Side-chain swaps in a nanobody against a lipocalin-like protein

The starting design was a 114-residue nanobody, set with all three of its CDR loops against the strands and adjoining loops of a lipocalin-like domain-containing protein from Ectothiorhodospira mobilis. Every structure and binding effect described here was computed, and none was measured.

Target sequence: MPLLGCLSGCGPEAPLPHLGIWEVTRVVATEEGEEEADRKDALVGQRAVYTRHMAHFESMQCLRPQYTREPMPAGAGEPAVAGVEQAGSLQERIIISCRGKTLPPEQGGMLYLRDRDTLLMTWEGGILYLQRRSQGPSASY

Starting nanobody: QVQLVESGGGLVQVGGSLRLSCVVSGSFSSDDFIGWYRQAPGKRREMVADIYGDDYTLYAGSVKGRFTISRDNAKKTSYLQMNNVKPEDTGVYYCRLLGEGEYWGQGTQVTVSS

Modelled complex:
Amino acid sequence: MPLLGCLSGCGPEAPLPHLGIWEVTRVVATEEGEEEADRKDALVGQRAVYTRHMAHFESMQCLRPQYTREPMPAGAGEPAVAGVEQAGSLQERIIISCRGKTLPPEQGGMLYLRDRDTLLMTWEGGILYLQRRSQGPSASY
Amino acid sequence: QVQLVESGGGLVQVGGSLRLSCVVSGSFSSDDFIGWYRQAPGKRREMVADIYGDDYTLYAGSVKGRFTISRDNAKKTSYLQMNNVKPEDTGVYYCRLLGEGEYWGQGTQVTVSS
């Protein structure tokens, strides 16, 4: 069996499309109420960073994060974004784990990629929309 | 293989300013975080500031608005500008690089006098 790509072609070079710096542009209340969404509007303008060395947003800080990419669940299998995004508009989800433990969605543990420059994050019972502000380091040119 | 050397510490009057520098020898990537921690006598080392890229910065609440972190990748250097210093800013300031590994400098003493 060839050891092809274990140093250069095995998953470590696979793109992580969410790496970089992102800025919150919009907060969407889910089904929980208008007052909670108003409290989260103070997050507009705050930034998140995702790198191979650290992930950070507000009170969440994760050294040596593990990012797991998954296709979006079929149909109504993703209740956190049901009613927030049109069916099929999200490309994939990314689950963040720290020190072998999956971060809870309320602490930013679940990300949804809509496209190259738009990211949704679960946060404290709502959904944050983030716009990309810089690319991650994966693009060596 | 990576070494960090802090400089710029010393005695500073309350309300004054001081600029710390941290020079990295060896590998220093744009993908690395570089930051500053401090330790006062009898206390644990605490984060003061950290920076990724050109402008993603983190600050301890006690220094926000008074301290500014920056980095110069061409010089492999991070700076901590300390303004309006207070007695509680006294301590040993350590540079930390978070990249493929985690690396610490030897520290530079800052003493705030009245």

Numbering runs sequentially along each chain and follows no antibody scheme. The binder's F33, Y52 and Y56 covered a largely nonpolar patch formed by target I21, V49, T51 and M54. Nearby, binder D55 made a salt bridge with target R47, while the CDR3 backbone hydrogen-bonded to target H53 and R64. Each round applied swaps to the best design so far, called the reference, and was judged against it.

Round 1. The swaps were D31S+D32T+Y52V+G99H. In CDR1, D31 had rested on target P137 and D32 had grazed target H53. Y52 in CDR2 had covered target I21, V49 and T51, and the backbone of G99 in CDR3 had bonded to target H53 and R64. Relative to the reference, the set was predicted to strongly disfavor complex formation. No reliable pose emerged. Losing the ring at 52 or crowding position 99 could have been responsible, but the swaps could not be separated.

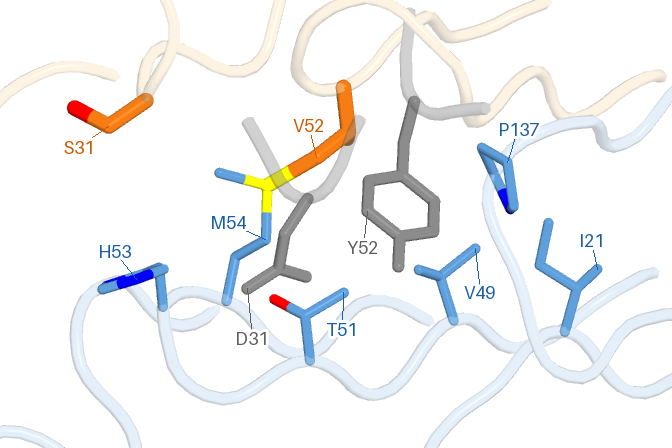
Y52V and D31S near target I21, V49, T51 and P137, with old side chains in gray, new ones in orange and target residues in blue. Here and below, any dashes link polar atoms that lie close in one sampled model; the text follows the consensus of the predictions, so the two can differ.

Round 2. Next came Y56F+L98I. Y56 in CDR2 had lain against target I21, R47, A48 and V49, hydrogen-bonding to target H56 and the R47 backbone, and L98 in CDR3 had leaned on target H53. The variant's predicted affinity fell below that of the reference. F56 kept most of the packing but, lacking a hydroxyl, lost the hydrogen bonds. I98 added target L63 and binder D31 bonded to target S138, while G99 lost its bond to target R64. The new contacts apparently did not make up for the losses.

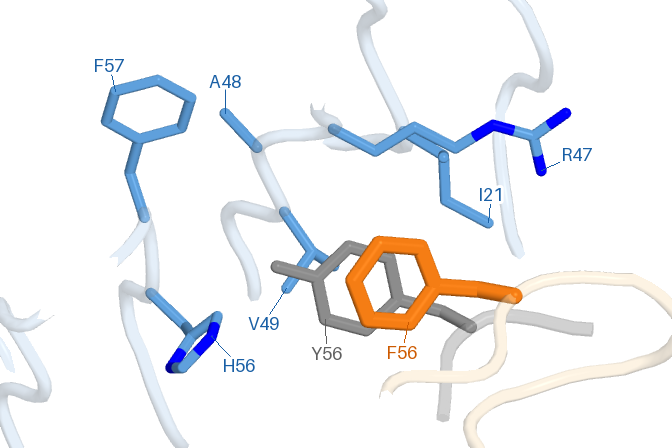
Y56F beside target I21, R47, V49 and H56.

Round 3. This round combined D32P+Y56F+L58F+G99R. L58 in CDR2 had touched target H56, and D32, Y56 and G99 had their starting contacts. Following these swaps, the modelled complex was about as stable as the reference, which was retained. The binder sat differently, though. F56 now met target I21, V49, M54 and P137, F58 covered target V49, M54 and H56, and P32 and the new arginine made only glancing contacts. Broader aromatic packing may have offset the lost hydrogen bonds.

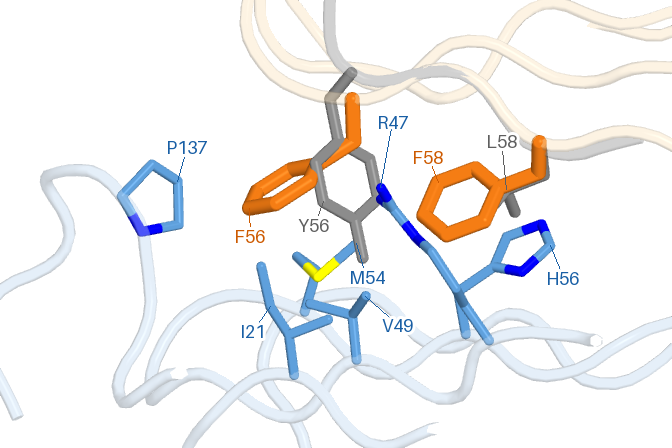
Y56F and L58F near target I21, V49, M54 and H56, with the old binder laid onto the new pose.

Round 4. The pair here was F28L+D50H. F28 in CDR1 had no lasting contact with the target, and D50 in CDR2 had only brushed target M54. The computed verdict was greatly reduced binding. The variant could not be placed with confidence, leaving no contacts to show which swap mattered.

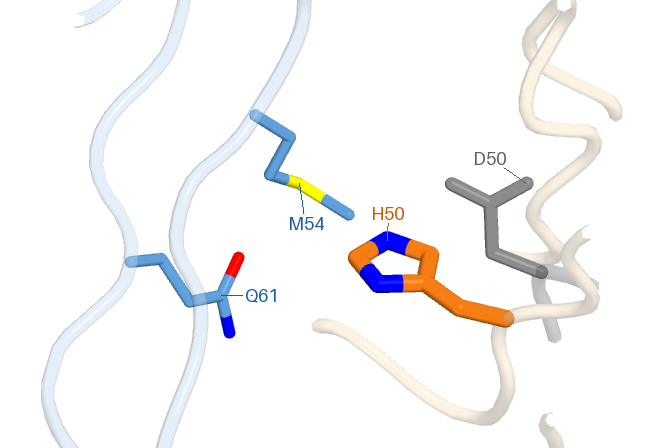
D50H near target M54 and Q61.

Round 5. D50H was then made alone, again replacing the aspartate at the edge of target M54. In a word, the prediction was worse, and by a wide margin. Once more there was no dependable pose, so this swap was enough to account for round 4. A bulkier, largely neutral ring seemed not to suit position 50 among the starting design's side chains.

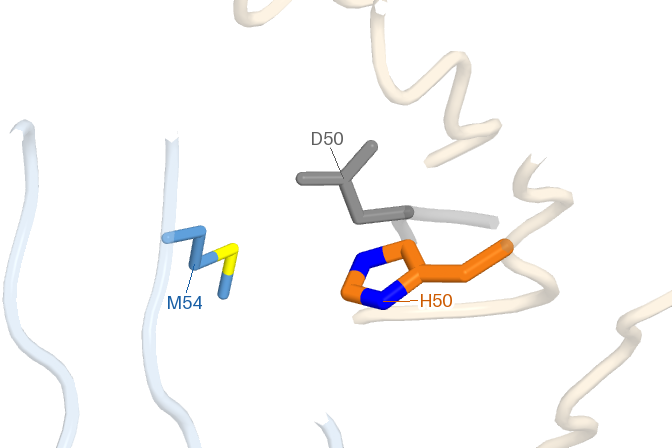
D50H next to target M54.

Round 6. The swaps were D31S+Y56P+G99S+G101W. D31 had touched target P137, Y56 the patch around target I21 and V49, and G99 target H53 and R64, while G101 in CDR3 had skimmed target R64. The combination appeared to weigh heavily against complex formation in the model, and no clear pose was found. Proline restricts the backbone and replacing glycines removes flexibility, so either CDR2 or CDR3 might have been distorted.

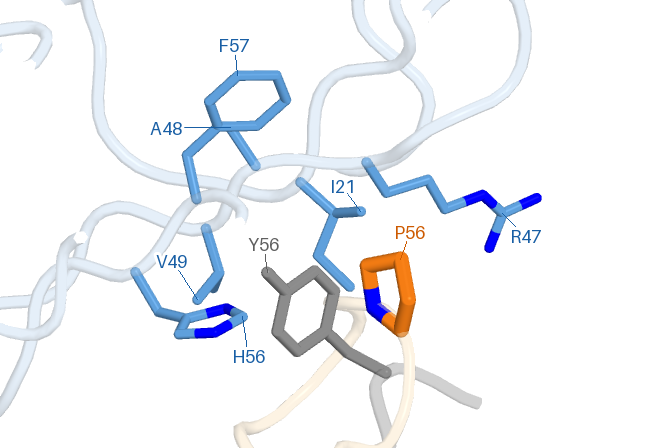
Y56P near target I21, R47, V49 and H56, with the variant laid onto the earlier design's pose.

Round 7. Y52F removed the hydroxyl from the ring lying over target I21, V49 and T51. Predicted affinity decreased relative to the reference. F52 kept all those partners and added target G136 and P137, so the contacts did not explain the drop.

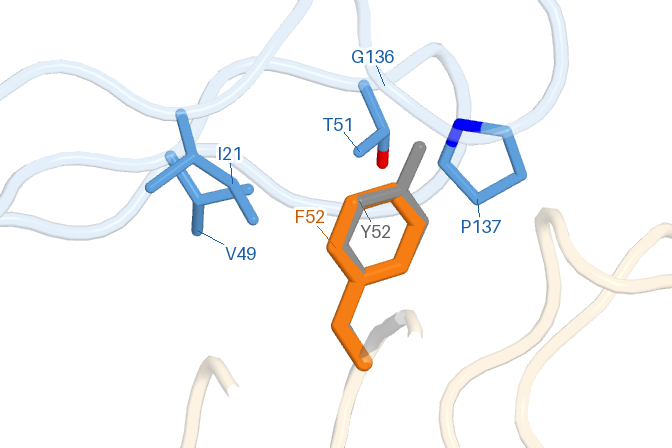
Y52F among target I21, V49, T51, G136 and P137.

Round 8. Y56V+L98I changed the tyrosine bonded to target R47 and H56 and the leucine resting on target H53. The resulting complex was predicted to be more stable, and this design became the reference. V56 sat against target I21, R47 and V49, and I98 against target H53 and L63. Binder D50 also came up against target H56, and binder R96 bonded to target Q61. Only position 56 differed from round 2, so valine was favored over phenylalanine here. The tyrosine's hydrogen bonds were evidently dispensable, and a compact side chain may have let its neighbors settle closer.

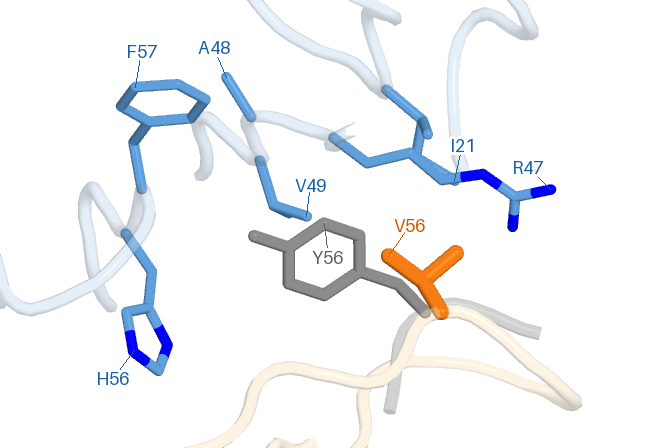
Y56V beside target I21, R47, V49 and H56.

Round 9. G99L placed a side chain on the CDR3 residue whose backbone bonded to target H53. The predicted verdict was much weaker binding. L99 lost that bond and hardly reached H53. Binder L58 and I98 picked up target V49 and M54, respectively, but V56 lost target R47. Glycine probably allowed a close backbone approach in this pose, since the arginine of round 3 had been tolerated only in a different one.

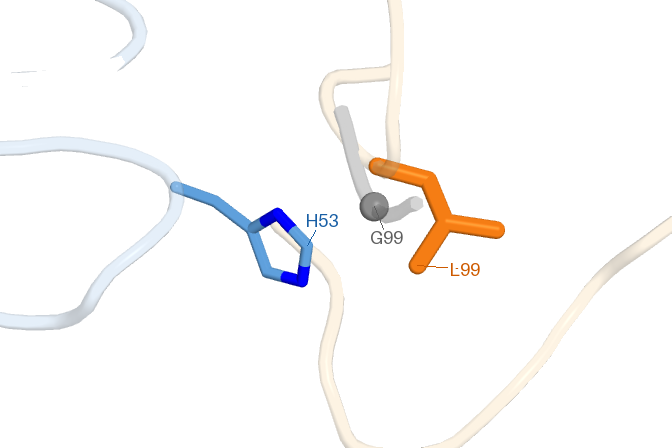
G99L next to target H53.

Round 10. Y52W enlarged the ring that now touched target I21, V49, T51 and P137. The short answer from the prediction was far worse. No trustworthy pose remained, which suggested that the indole was too large for the space between the target's strands and P137.

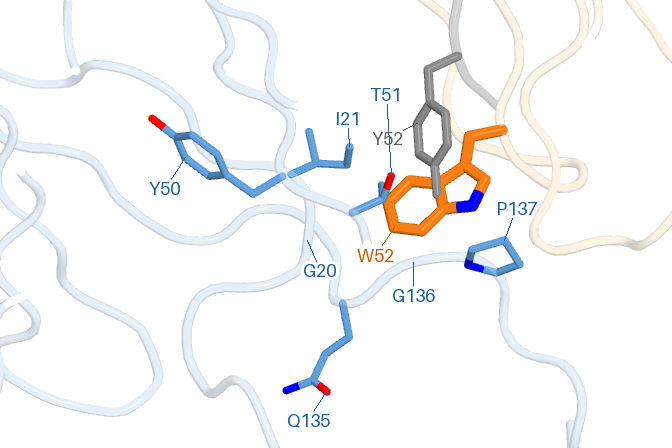
Y52W near target I21, T51, G136 and P137.

Round 11. F28L was made by itself, at the CDR1 position with no lasting target contact. Relative to the reference, it was predicted to favor complex formation, and it was carried forward with Y56V+L98I. L28 made no stable contact either, so the interface offered no explanation, although an effect on the shape of CDR1 was possible. In round 4, D50H would have hidden any benefit.

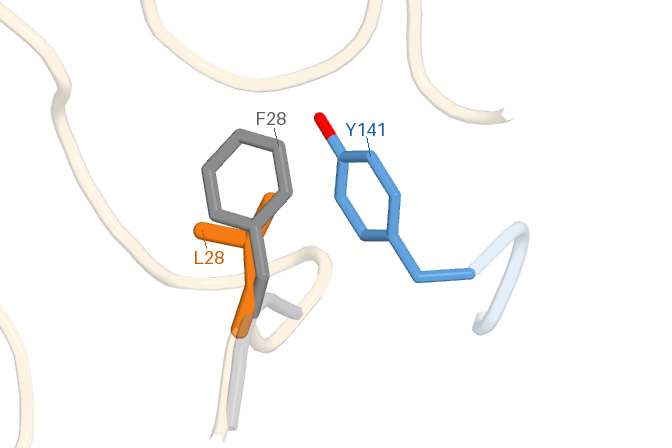
F28L, shown with target Y141.

Round 12. The set was S30N+F33L+D50Y+E102D. In CDR1, S30 had grazed target P137 and F33 had spanned target V49, T51, M54 and H56. D50 had touched target H56, and E102 in CDR3 had lightly met target L63, R64 and R99. Modelled affinity dropped far below that of the reference. The pose shifted, L33 kept only target T51 and M54, and Y50 lay against target M54 and H56. N30 lost touch with the target and D102 stayed marginal. Binder Y52, V56 and L58 each lost a partner, despite new contacts for L58 and I98. Shrinking 33 while enlarging 50 may have unseated the central cluster, though neither was tested alone.

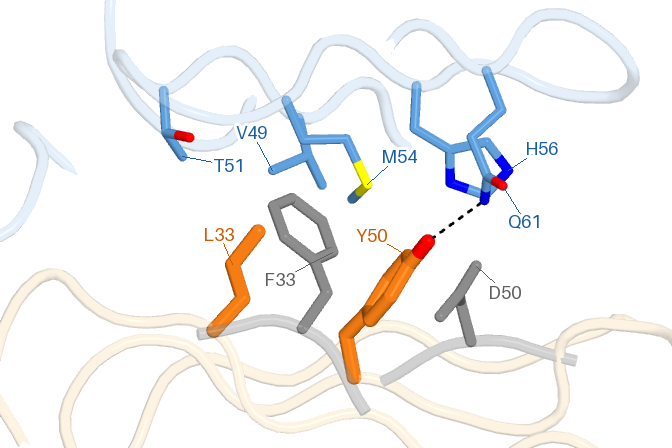
F33L and D50Y near target V49, T51, M54 and H56.

Round 13. This round made Y52V+V56F+I98D+G101S. Y52 had covered target I21, V49, T51 and P137, and V56 target I21 and R47. I98 had rested on target L63, with G101 just reaching target R64. Following these swaps, the complex was predicted to be far less stable, with no well-defined pose. Plausible causes included the lost ring at 52, as in round 1, the return of phenylalanine at 56, and a charge placed against the target's leucine.

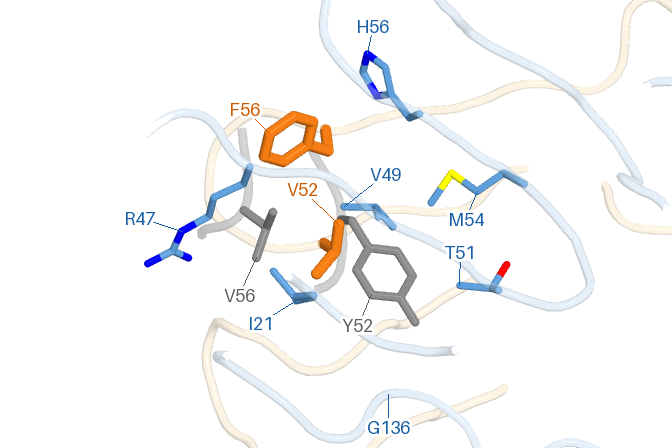
Y52V and V56F near target I21, R47, V49 and T51.

Round 14. E100Y replaced a CDR3 glutamate whose backbone bonded to target R64. The computed verdict was sharply reduced binding. Y100 kept that bond and added packing against target H53, so the contacts did not account for the result. Removing a negative charge near the arginine may have mattered.

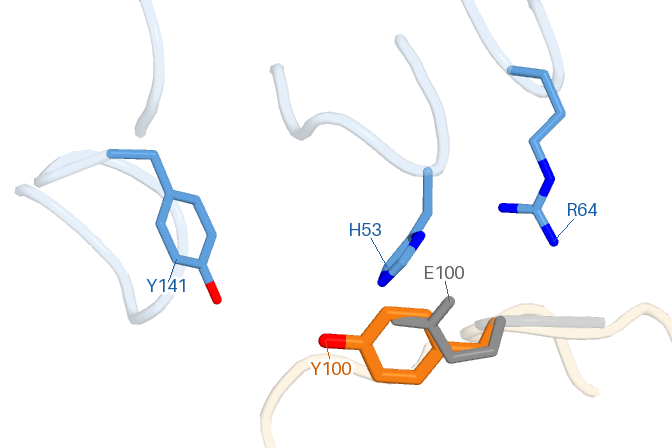
E100Y near target H53, R64 and Y141.

Round 15. The swaps were D31M+D50H+Y52F+L58F. D31 had skimmed target T51, H53 and P137, and D50 had touched target H56. Y52 had covered target I21, V49, T51 and P137, and L58 target H56 and F57. Summed up in a word, the prediction was better, and this became the reference. M31 and F52 both reached target Y141, F58 added target V49, and H50 lay against target M54 and H56, hydrogen-bonding to the latter. Binder D55 regained its salt bridge with target R47, and V56 its contact with target V49. Framework M47 met target Q61, which lost its bonds to binder Y37 and R96, and F33 let go of target T51. D50H and Y52F had each scored worse alone in the starting design, so their effects seemed to depend on their neighbors. The smaller V56 may have helped accommodate them, but no single swap could be credited.

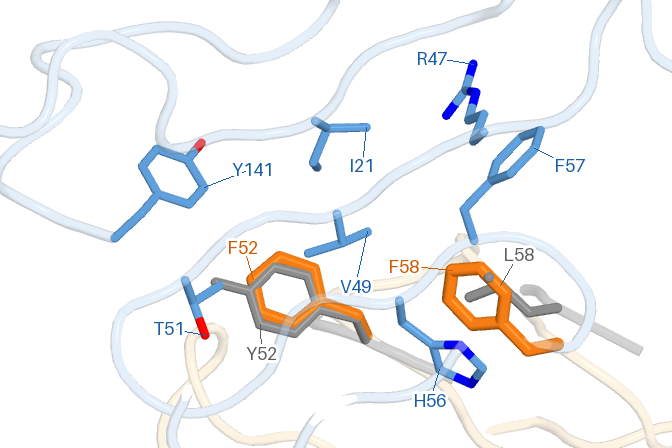
Y52F and L58F among target I21, V49, T51, H56, F57 and Y141.

The best design overall was that of round 15, carrying F28L+D31M+D50H+Y52F+Y56V+L58F+L98I. It had a confidently modelled interface and was predicted to bind far better than the start.

Final nanobody: QVQLVESGGGLVQVGGSLRLSCVVSGSLSSMDFIGWYRQAPGKRREMVAHIFGDDVTFYAGSVKGRFTISRDNAKKTSYLQMNNVKPEDTGVYYCRLIGEGEYWGQGTQVTVSS

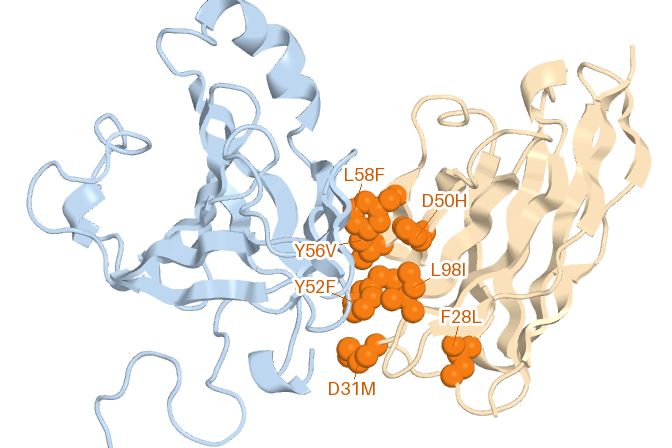
The whole final complex, with the target in pale blue, the binder in pale orange and side chains that differ from the start as orange spheres.

For this target, the predictions favor a closely fitted, mostly nonpolar cover over I21, V49, T51, M54 and H56. On the binder, that means phenylalanine at 33, a single aromatic ring at 52 and a compact valine at 56. M31, H50, F52 and F58 were favored as a group, reaching from target H56 and F57 to Y141. Acidic side chains at binder 55 and 102 paired with target R47 and R64 at the edges. In CDR3, the predictions favor a branched hydrophobe at 98 against target L63, glycine at 99 for backbone bonds to target H53 and R64, and glutamate at 100. Leucine at binder 28 helped without steady contact. They argue against tryptophan at binder 52, leucine at 99 and tyrosine at 100, and less directly against valine at 52 and proline at 56. D50H and Y52F are best not made alone in the starting design, and added contacts by themselves were no guarantee of better predicted binding.